Interviewer: The target is a maleylpyruvate isomerase N-terminal domain-containing protein from Acidobacteriota: MKKAELLERVRGAHGEMLRALEGLTEEEATRAGLNPNWSVRDALSHVVAWELEGARSIKAIGEGTYQPRPFDKEAIDTFNDSAVEERRSRTFAEVRAEFDEAHREMTQVLETLPDEIEERTPTYKFAEGVTFRHLSQHAAQIAEWRKKMMNAE

The starting design is a 69-residue minibinder: SVPELIDRALDVLDDYPNDSPEGRRLAEELIAELEAAIEEKEAEGDVRAVGALNGLTFELQRFLDPDRV

Predicted starting complex, target first:
Amino acid sequence: MKKAELLERVRGAHGEMLRALEGLTEEEATRAGLNPNWSVRDALSHVVAWELEGARSIKAIGEGTYQPRPFDKEAIDTFNDSAVEERRSRTFAEVRAEFDEAHREMTQVLETLPDEIEERTPTYKFAEGVTFRHLSQHAAQIAEWRKKMMNAE
Amino acid sequence: SVPELIDRALDVLDDYPNDSPEGRRLAEELIAELEAAIEEKEAEGDVRAVGALNGLTFELQRFLDPDRV
């Protein structure tokens, strides 16, 4: 695929998340119940952490400086818990700003890729996984939760 | 081999829905194989192979539990 098409998908998914977050108050975004013990802010913190990790990993692989970290089940759970805990003292507005910064960092890294990108590669699957697939999944989850929250009121 | 392992992982990610019993079985098997290959490539200092294999390990973990992430 063309690099421009990949960037378009990434920007589109960023927009989907922004639309899913639109109009939420701090109270609504910090209310638990989206994913048993997670709020919308917690889910966004999780997305931010993985997008930043993805951007740094893709850049480091390309530069030959990648330092491995395990992604077994326990390591993923620990990473997720740390991402949420680190941002638990931050406002929803602050985490949303971090999301915009993570998007900029990922976009910068992806701009360094060749103009033609092979979709059937580990690098593309990881980029797809931490960006537009991951963002669209959580955007849909948030939108569905908002419907339920409105109906329960 | 690393290329063969990568192809098998990509096949699972491309060809199976997340709730496929066969896809899930293959993903679990591949994660174990990927973890072993990562240790080997780390010892060899192959930074690109380690990064590629580690990224696929994460994607297979998400394939198995999309709600975890």
């Amino acid at each position: 695929m063309k690099k421009a098409e990949l960037l378009e998908r990434v920007r589109g998914a960023h927009g989907e998340m922004l639309r899913a977050l639109e109009g939420l108050t701090e109270e609504e975004a910090t209310r638990a119940g989206l994913n048993p013990n997670w709020s919308v802010r917690d889910a966004l913190s999780h997305v931010v952490a993985w997008e930043l990790e993805g951007a740094r990993s893709i850049k480091a692989i390309g530069e030959g400086t990648y330092q491995p970290r395990p992604f077994d089940k326990e390591a993923i759970d620990t990473f997720n818990d740390s991402a949420v805990e680190e941002r638990r003292s931050r406002t929803f507005a602050e985490v949303r700003a971090e999301f915009d910064e993570a998007h900029r960092e990922m976009t910068q890294v992806l701009e360094t890729l060749p103009d033609e990108i092979e979709e059937r590669t580990p690098t593309y699957k990881f980029a797809e996984g931490v960006t537009f697939r991951h963002l669209s999944q959580h955007a849909a989850q948030i939108a569905e939760w908002r419907k339920k929250m409105m109906n329960a009121e | 081999s690393v290329p063969e392992l990568i192809d098998r992982a990509l096949d699972v990610l491309d060809d199976y829905p997340n709730d496929s019993p066969e896809g899930r079985r293959l993903a679990e098997e591949l994660i174990a194989e990927l973890e072993a290959a990562i240790e080997e490539k780390e010892a060899e200092g192959d930074v690109r192979a380690v990064g590629a294999l580690n990224g696929l390990t994460f994607e297979l973990q998400r394939f198995l539990d999309p709600d975890r992430v």

Where do they meet?

Designer: The binder's third helix lies across a largely hydrophobic target surface, with binder Phe58 against target Trp50, Phe71, Ile76, Phe126 and Val130. Aspartates on the binder's first helix pair with target Arg120 and Lys125, and its tail reaches target Asp77 and Asn80. All structures and binding outcomes here are computed, not measured.

Interviewer: Each step is compared with the reference, the best design so far. What does the mutation G55M do?

Designer: It gives a far better predicted binder, which becomes the reference. Gly55, on the binder's third helix, only grazes target Phe126, whereas methionine reaches target Ile58, Ile61, Pro122, Thr123 and Phe126. Its long, flexible side chain probably fills a hydrophobic gap.

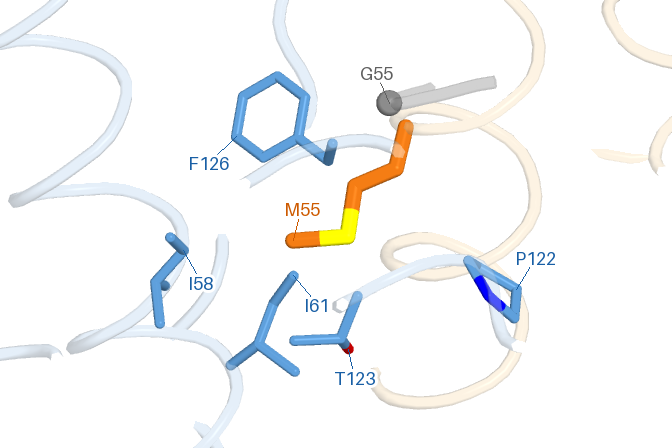
G55M beside target Ile58, Ile61, Pro122, Thr123 and Phe126, with the old side chain gray, the new one orange and target residues blue. Only one of the repeated predictions is pictured each time, with dashes for its possible hydrogen bonds; the discussion ignores those that don't recur across predictions.

Interviewer: What about I6Y with D14N, on the first helix?

Designer: The result is a far poorer predicted binder. Tyrosine touches target Pro122 as isoleucine does, but asparagine replaces Asp14's salt bridges to target Arg120 and Lys125 with hydrogen bonding to Lys125 alone. Losing the charge is a plausible cause, though the bulkier tyrosine may contribute.

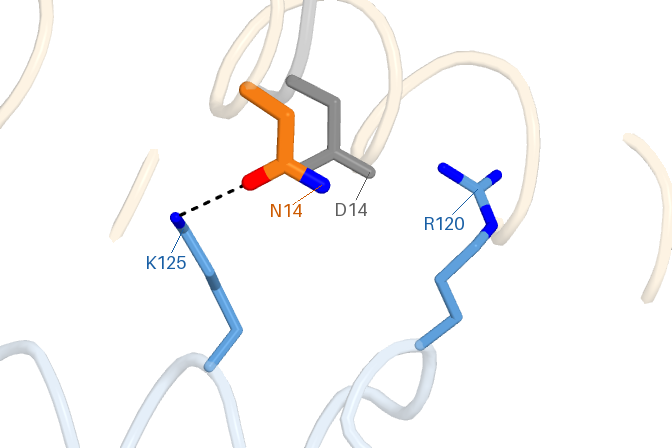
D14N with target Arg120 and Lys125.

Interviewer: And E59Q with Q61L, on the third helix?

Designer: That pair makes a poorer predicted binder. Position 59 stays against target Lys125 and Phe126 but loses its charge. Leucine at 61 touches target Asp72, Lys73 and Ile76, yet cannot keep glutamine's hydrogen bond to the target's Phe71 backbone. Either mutation could be responsible.

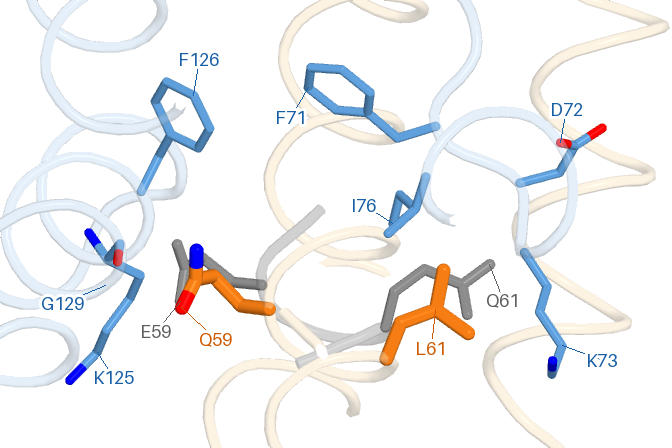
Q61L and E59Q with target Phe71, Asp72, Lys73, Ile76, Lys125 and Phe126.

Interviewer: How does R62Q fare, just along that helix?

Designer: It is a poorer predicted binder than the reference. Arg62 rests against target Gly129 and hydrogen-bonds to its backbone, while the shorter glutamine only brushes Gly129 and His134. Binder Asn54 and Gln61 also lose contacts, so the cost may come from a wider loosening.

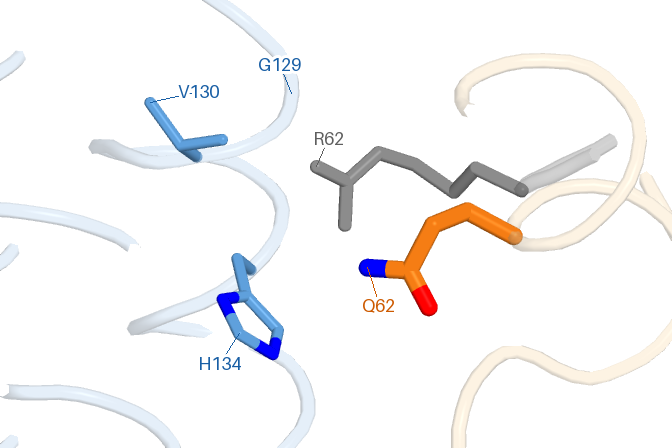
R62Q with target Gly129, Val130 and His134.

Interviewer: What happens with E59M?

Designer: Predicted binding is about the same, so the reference stays. Methionine keeps glutamate's contacts with target Lys125 and Phe126 and adds Gly129, which binder Arg62 stops resting against. A negative charge seems dispensable here.

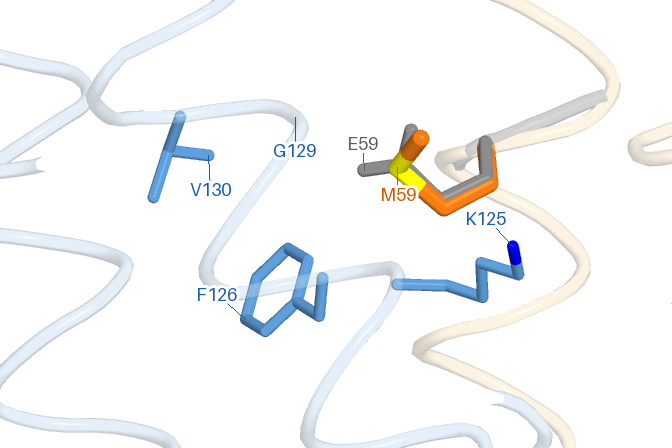
E59M with target Lys125, Phe126, Gly129 and Val130.

Interviewer: And F58D, in the middle of the site?

Designer: Aspartate there yields a poorer predicted binder. It forms a salt bridge with target Arg69 and still touches Phe126, but gives up the ring's contacts with target Trp50, Phe71 and Val130. The ion pair apparently cannot compensate for putting a small, charged group among nonpolar ones.

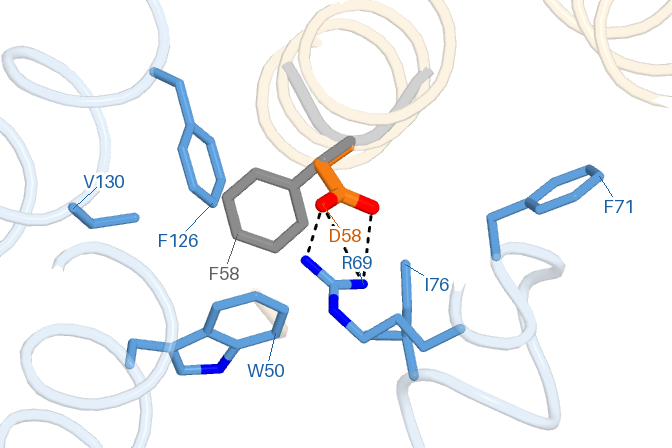
F58D with target Trp50, Arg69, Phe71, Phe126 and Val130.

Interviewer: Back on the first helix, what does L10Y do?

Designer: It produces a far poorer predicted binder. Leucine fits against target Arg120, Thr121 and Lys125, and tyrosine loses Thr121. Binder Ile6 also leaves target Pro122, and binder Asp7 loses its hydrogen bond and salt bridge to Arg120. The ring may be too large for the helix to sit closely.

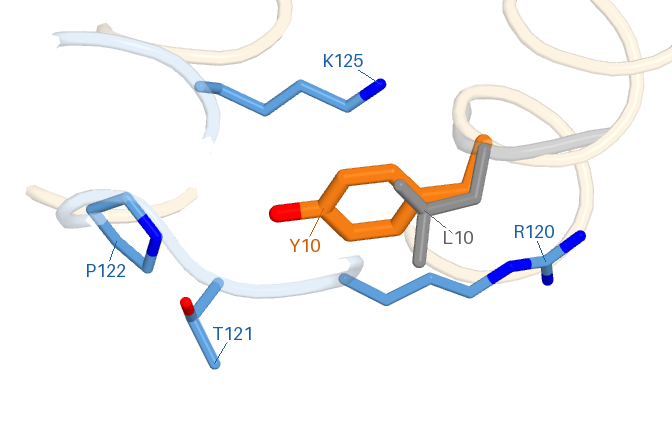
L10Y with target Arg120, Thr121, Pro122 and Lys125.

Interviewer: What about D14E?

Designer: This is neither a better nor a poorer predicted binder, and it is not kept. Glutamate preserves aspartate's salt bridges to target Arg120 and Lys125 and also lies along Lys125. Length seems flexible when the charge remains.

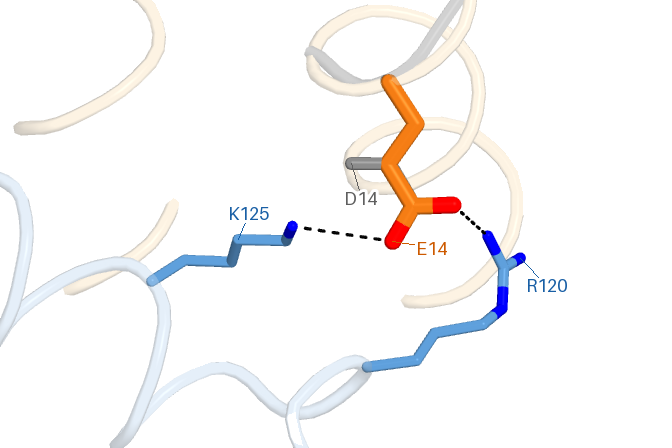
D14E with target Arg120 and Lys125.

Interviewer: And Q61I together with R62W?

Designer: The prediction hardly moves, and the reference stands. Isoleucine exchanges hydrogen bonding to the target's Phe71 backbone for contact with Asp72 and Lys73. Tryptophan loses the bond to target Gly129 but spreads over Gly129, Arg133 and His134. Broader packing may offset the lost hydrogen bonds, so neither bond looks indispensable.

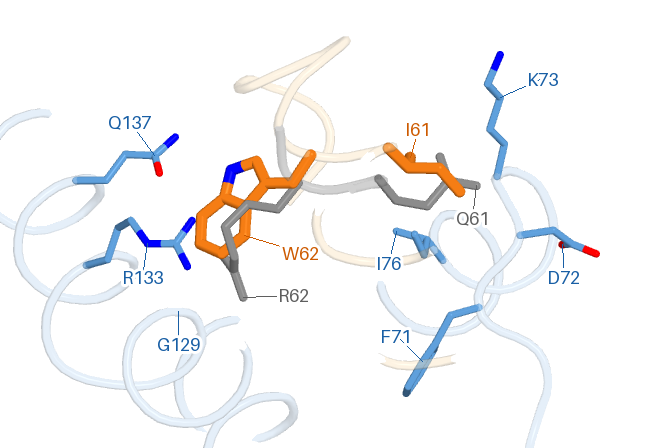
Q61I and R62W with target Phe71, Asp72, Lys73, Gly129 and Arg133.

Interviewer: What comes of D14Y with E59Q?

Designer: A poorer predicted binder. Tyrosine lies against target Arg120 and Lys125 and hydrogen-bonds to the Glu119 backbone, but Asp14's salt bridges disappear, as does binder Asp7's. Gln59 keeps the same neighbours as glutamate. This fits a preference for an acid at 14, although E59Q has now appeared in both this and an earlier setback.

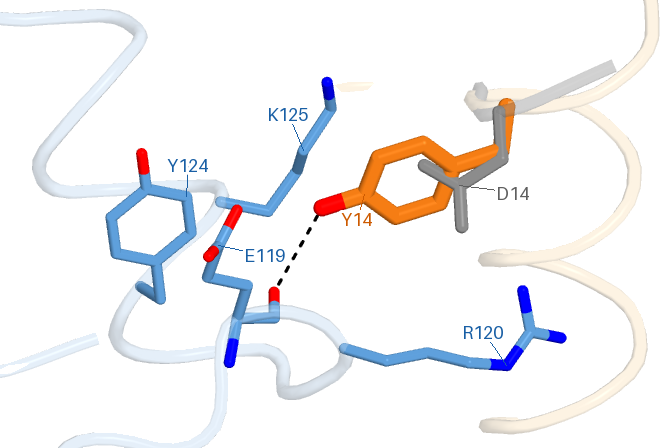
D14Y with target Glu119, Arg120, Tyr124 and Lys125.

Interviewer: How about I38R on the second helix, with V69I at the tail's end?

Designer: Together they make a better predicted binder, the new reference. Position 38 has no lasting contact with the target as either residue. Ile69 keeps valine's contact with target Ile76 and its backbone hydrogen bond to His134, but loses Trp50. These contacts do not explain the gain.

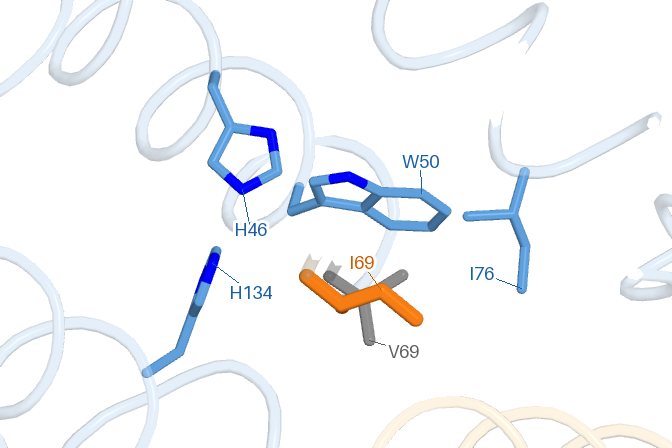
V69I with target His46, Trp50, Ile76 and His134.

Interviewer: What do I6D, R48L and E59M do together?

Designer: They give a better predicted binder, and all are carried forward. The binder settles into a different position. Residue 6 leaves target Pro122 to touch Arg120 and form a salt bridge with Lys125. On the third helix, Leu48 meets target Ile61 and Pro122, where arginine has no consistent partner. Residue 59 moves from target Lys125 and Phe126 to Glu128, Gly129 and Arg133, and binder Asp14 now pairs with Arg133.

An acid near basic residues and a leucine near nonpolar ones both make chemical sense. E59M alone changes little in its earlier setting, but no single mutation can take the credit here.

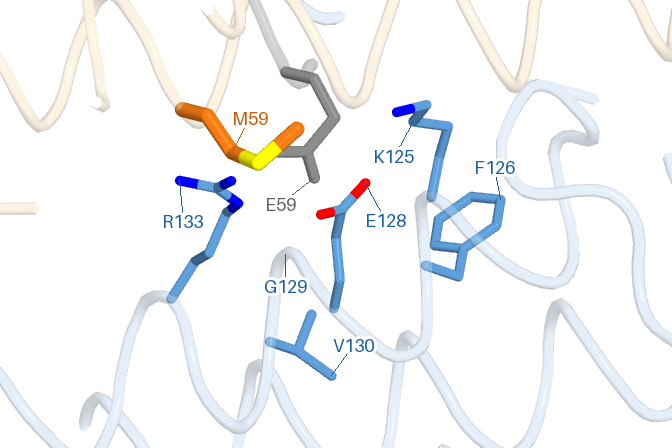
E59M with target Lys125, Phe126, Glu128, Gly129 and Arg133.

Interviewer: And A52D, R62A and D67K?

Designer: Predicted binding stays about level, so they are dropped. Position 52 still touches target Pro122, and position 67 keeps its contact and backbone hydrogen bond with target Asn35 despite the charge reversal. Arg62, now hydrogen-bonded to the target's Arg133 backbone and Gln137, becomes an alanine that scarcely reaches Gln137. Arginine thus looks replaceable in this combination, even though glutamine was costly earlier.

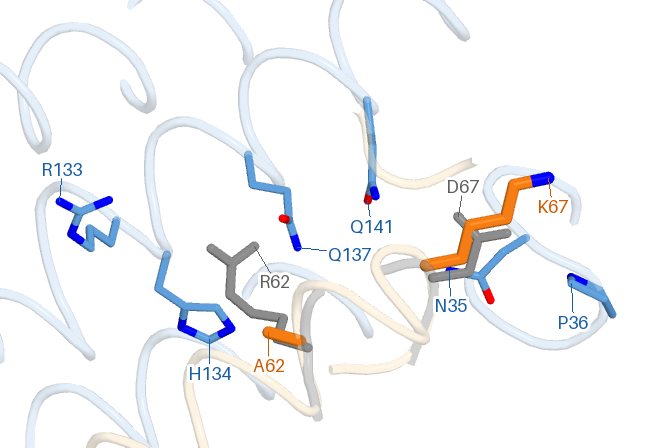
D67K and R62A with target Asn35, Arg133, His134 and Gln137.

Interviewer: What about M55I with D67N?

Designer: That step gives a poorer predicted binder. In the current arrangement Met55 touches target Phe71, Lys125, Phe126 and Gly129. Isoleucine misses Gly129, and binder Met59 loses target Glu128. Asn67 keeps aspartate's contacts with target Asn35, so the shorter, branched residue at 55 is the likelier cause, though it is not isolated.

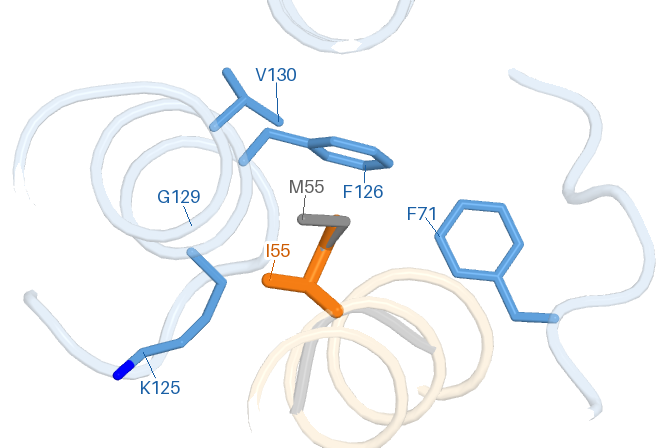
M55I with target Phe71, Lys125, Phe126 and Gly129.

Interviewer: And D6I with M55A?

Designer: The design becomes a far poorer predicted binder, and it sits differently on the target. Ile6 returns to target Pro122, giving up the salt bridge to Lys125. Ala55 touches target Pro122 and Phe126 but loses Phe71, Lys125 and Gly129. Binder Asp14 also parts from target Arg133, and binder Leu48 from target Ile61. Lost charge pairing and lost hydrophobic bulk may both matter.

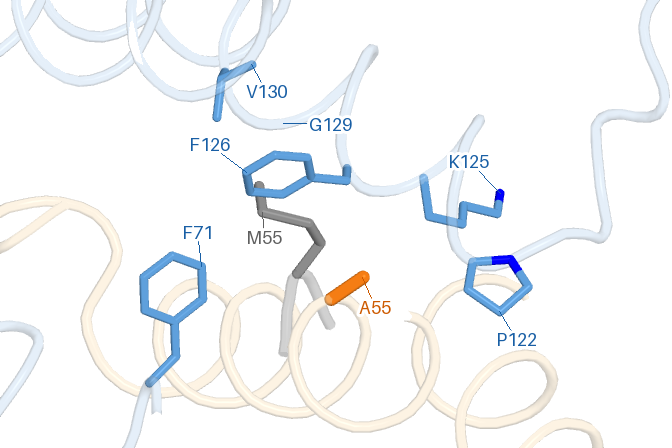
M55A with target Phe71, Pro122, Lys125, Phe126 and Gly129.

Interviewer: What happens with P3A, F58L and I69Y?

Designer: It is a comparable predicted binder, leaving the reference in place. Alanine touches target Arg120 as proline does, and leucine keeps phenylalanine's contacts with target Trp50, Phe71 and Ile76. Tyr69 stays on Ile76 and adds hydrogen bonds to target Lys73 and Asp77, while binder Arg62 loses its bond to target Gln137. Position 58 appears to need a hydrophobic side chain, though not necessarily a ring.

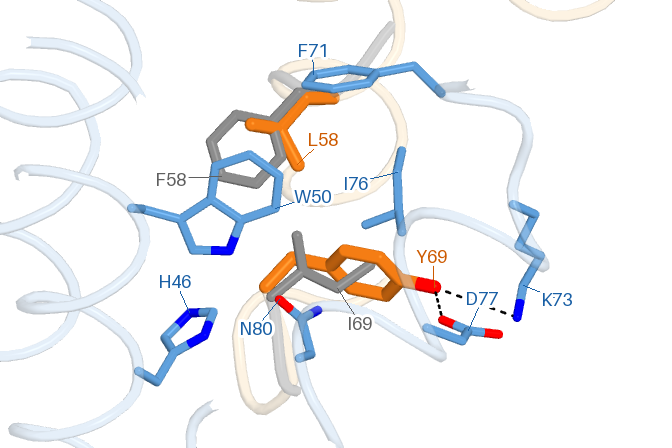
I69Y and F58L with target Trp50, Phe71, Lys73, Ile76 and Asp77.

Interviewer: Which design comes out best overall?

Designer: The one carrying I6D, I38R, R48L, G55M, E59M and V69I. It is a far better predicted binder than the start, with a confidently modelled interface.

Its sequence is: SVPELDDRALDVLDDYPNDSPEGRRLAEELIAELEAAREEKEAEGDVLAVGALNMLTFMLQRFLDPDRI

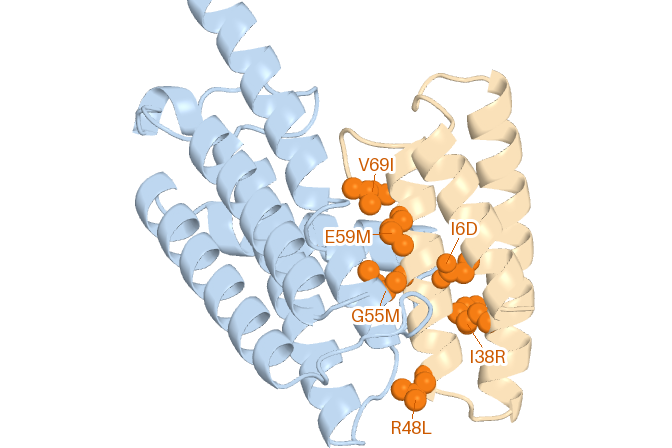
The final complex, with the target pale blue, the binder pale orange and side chains that differ from the start as orange spheres.

Interviewer: So what does this target want from a binder?

Designer: The predictions favor a hydrophobic third helix flanked by an acidic first helix. The clearest preference is methionine at binder position 55, against target Phe71 and Phe126. Position 58 suits phenylalanine, or apparently leucine, beside target Trp50 and Ile76. Leu48 and Met59 extend that surface in the best design, though their separate contributions are uncertain.

Acids at binder positions 6, 7 and 14 complement target Lys125, Arg120 and Arg133. The tail binds largely through its backbone and tolerates some substitutions, while positions 61 and 62 depend on context.

The predictions argue against aspartate at 58, tyrosine at 10 and glutamine at 62. With less certainty, because other mutations accompany them, they also disfavor shortening Met55, removing the charge at 14 and placing glutamine at 59.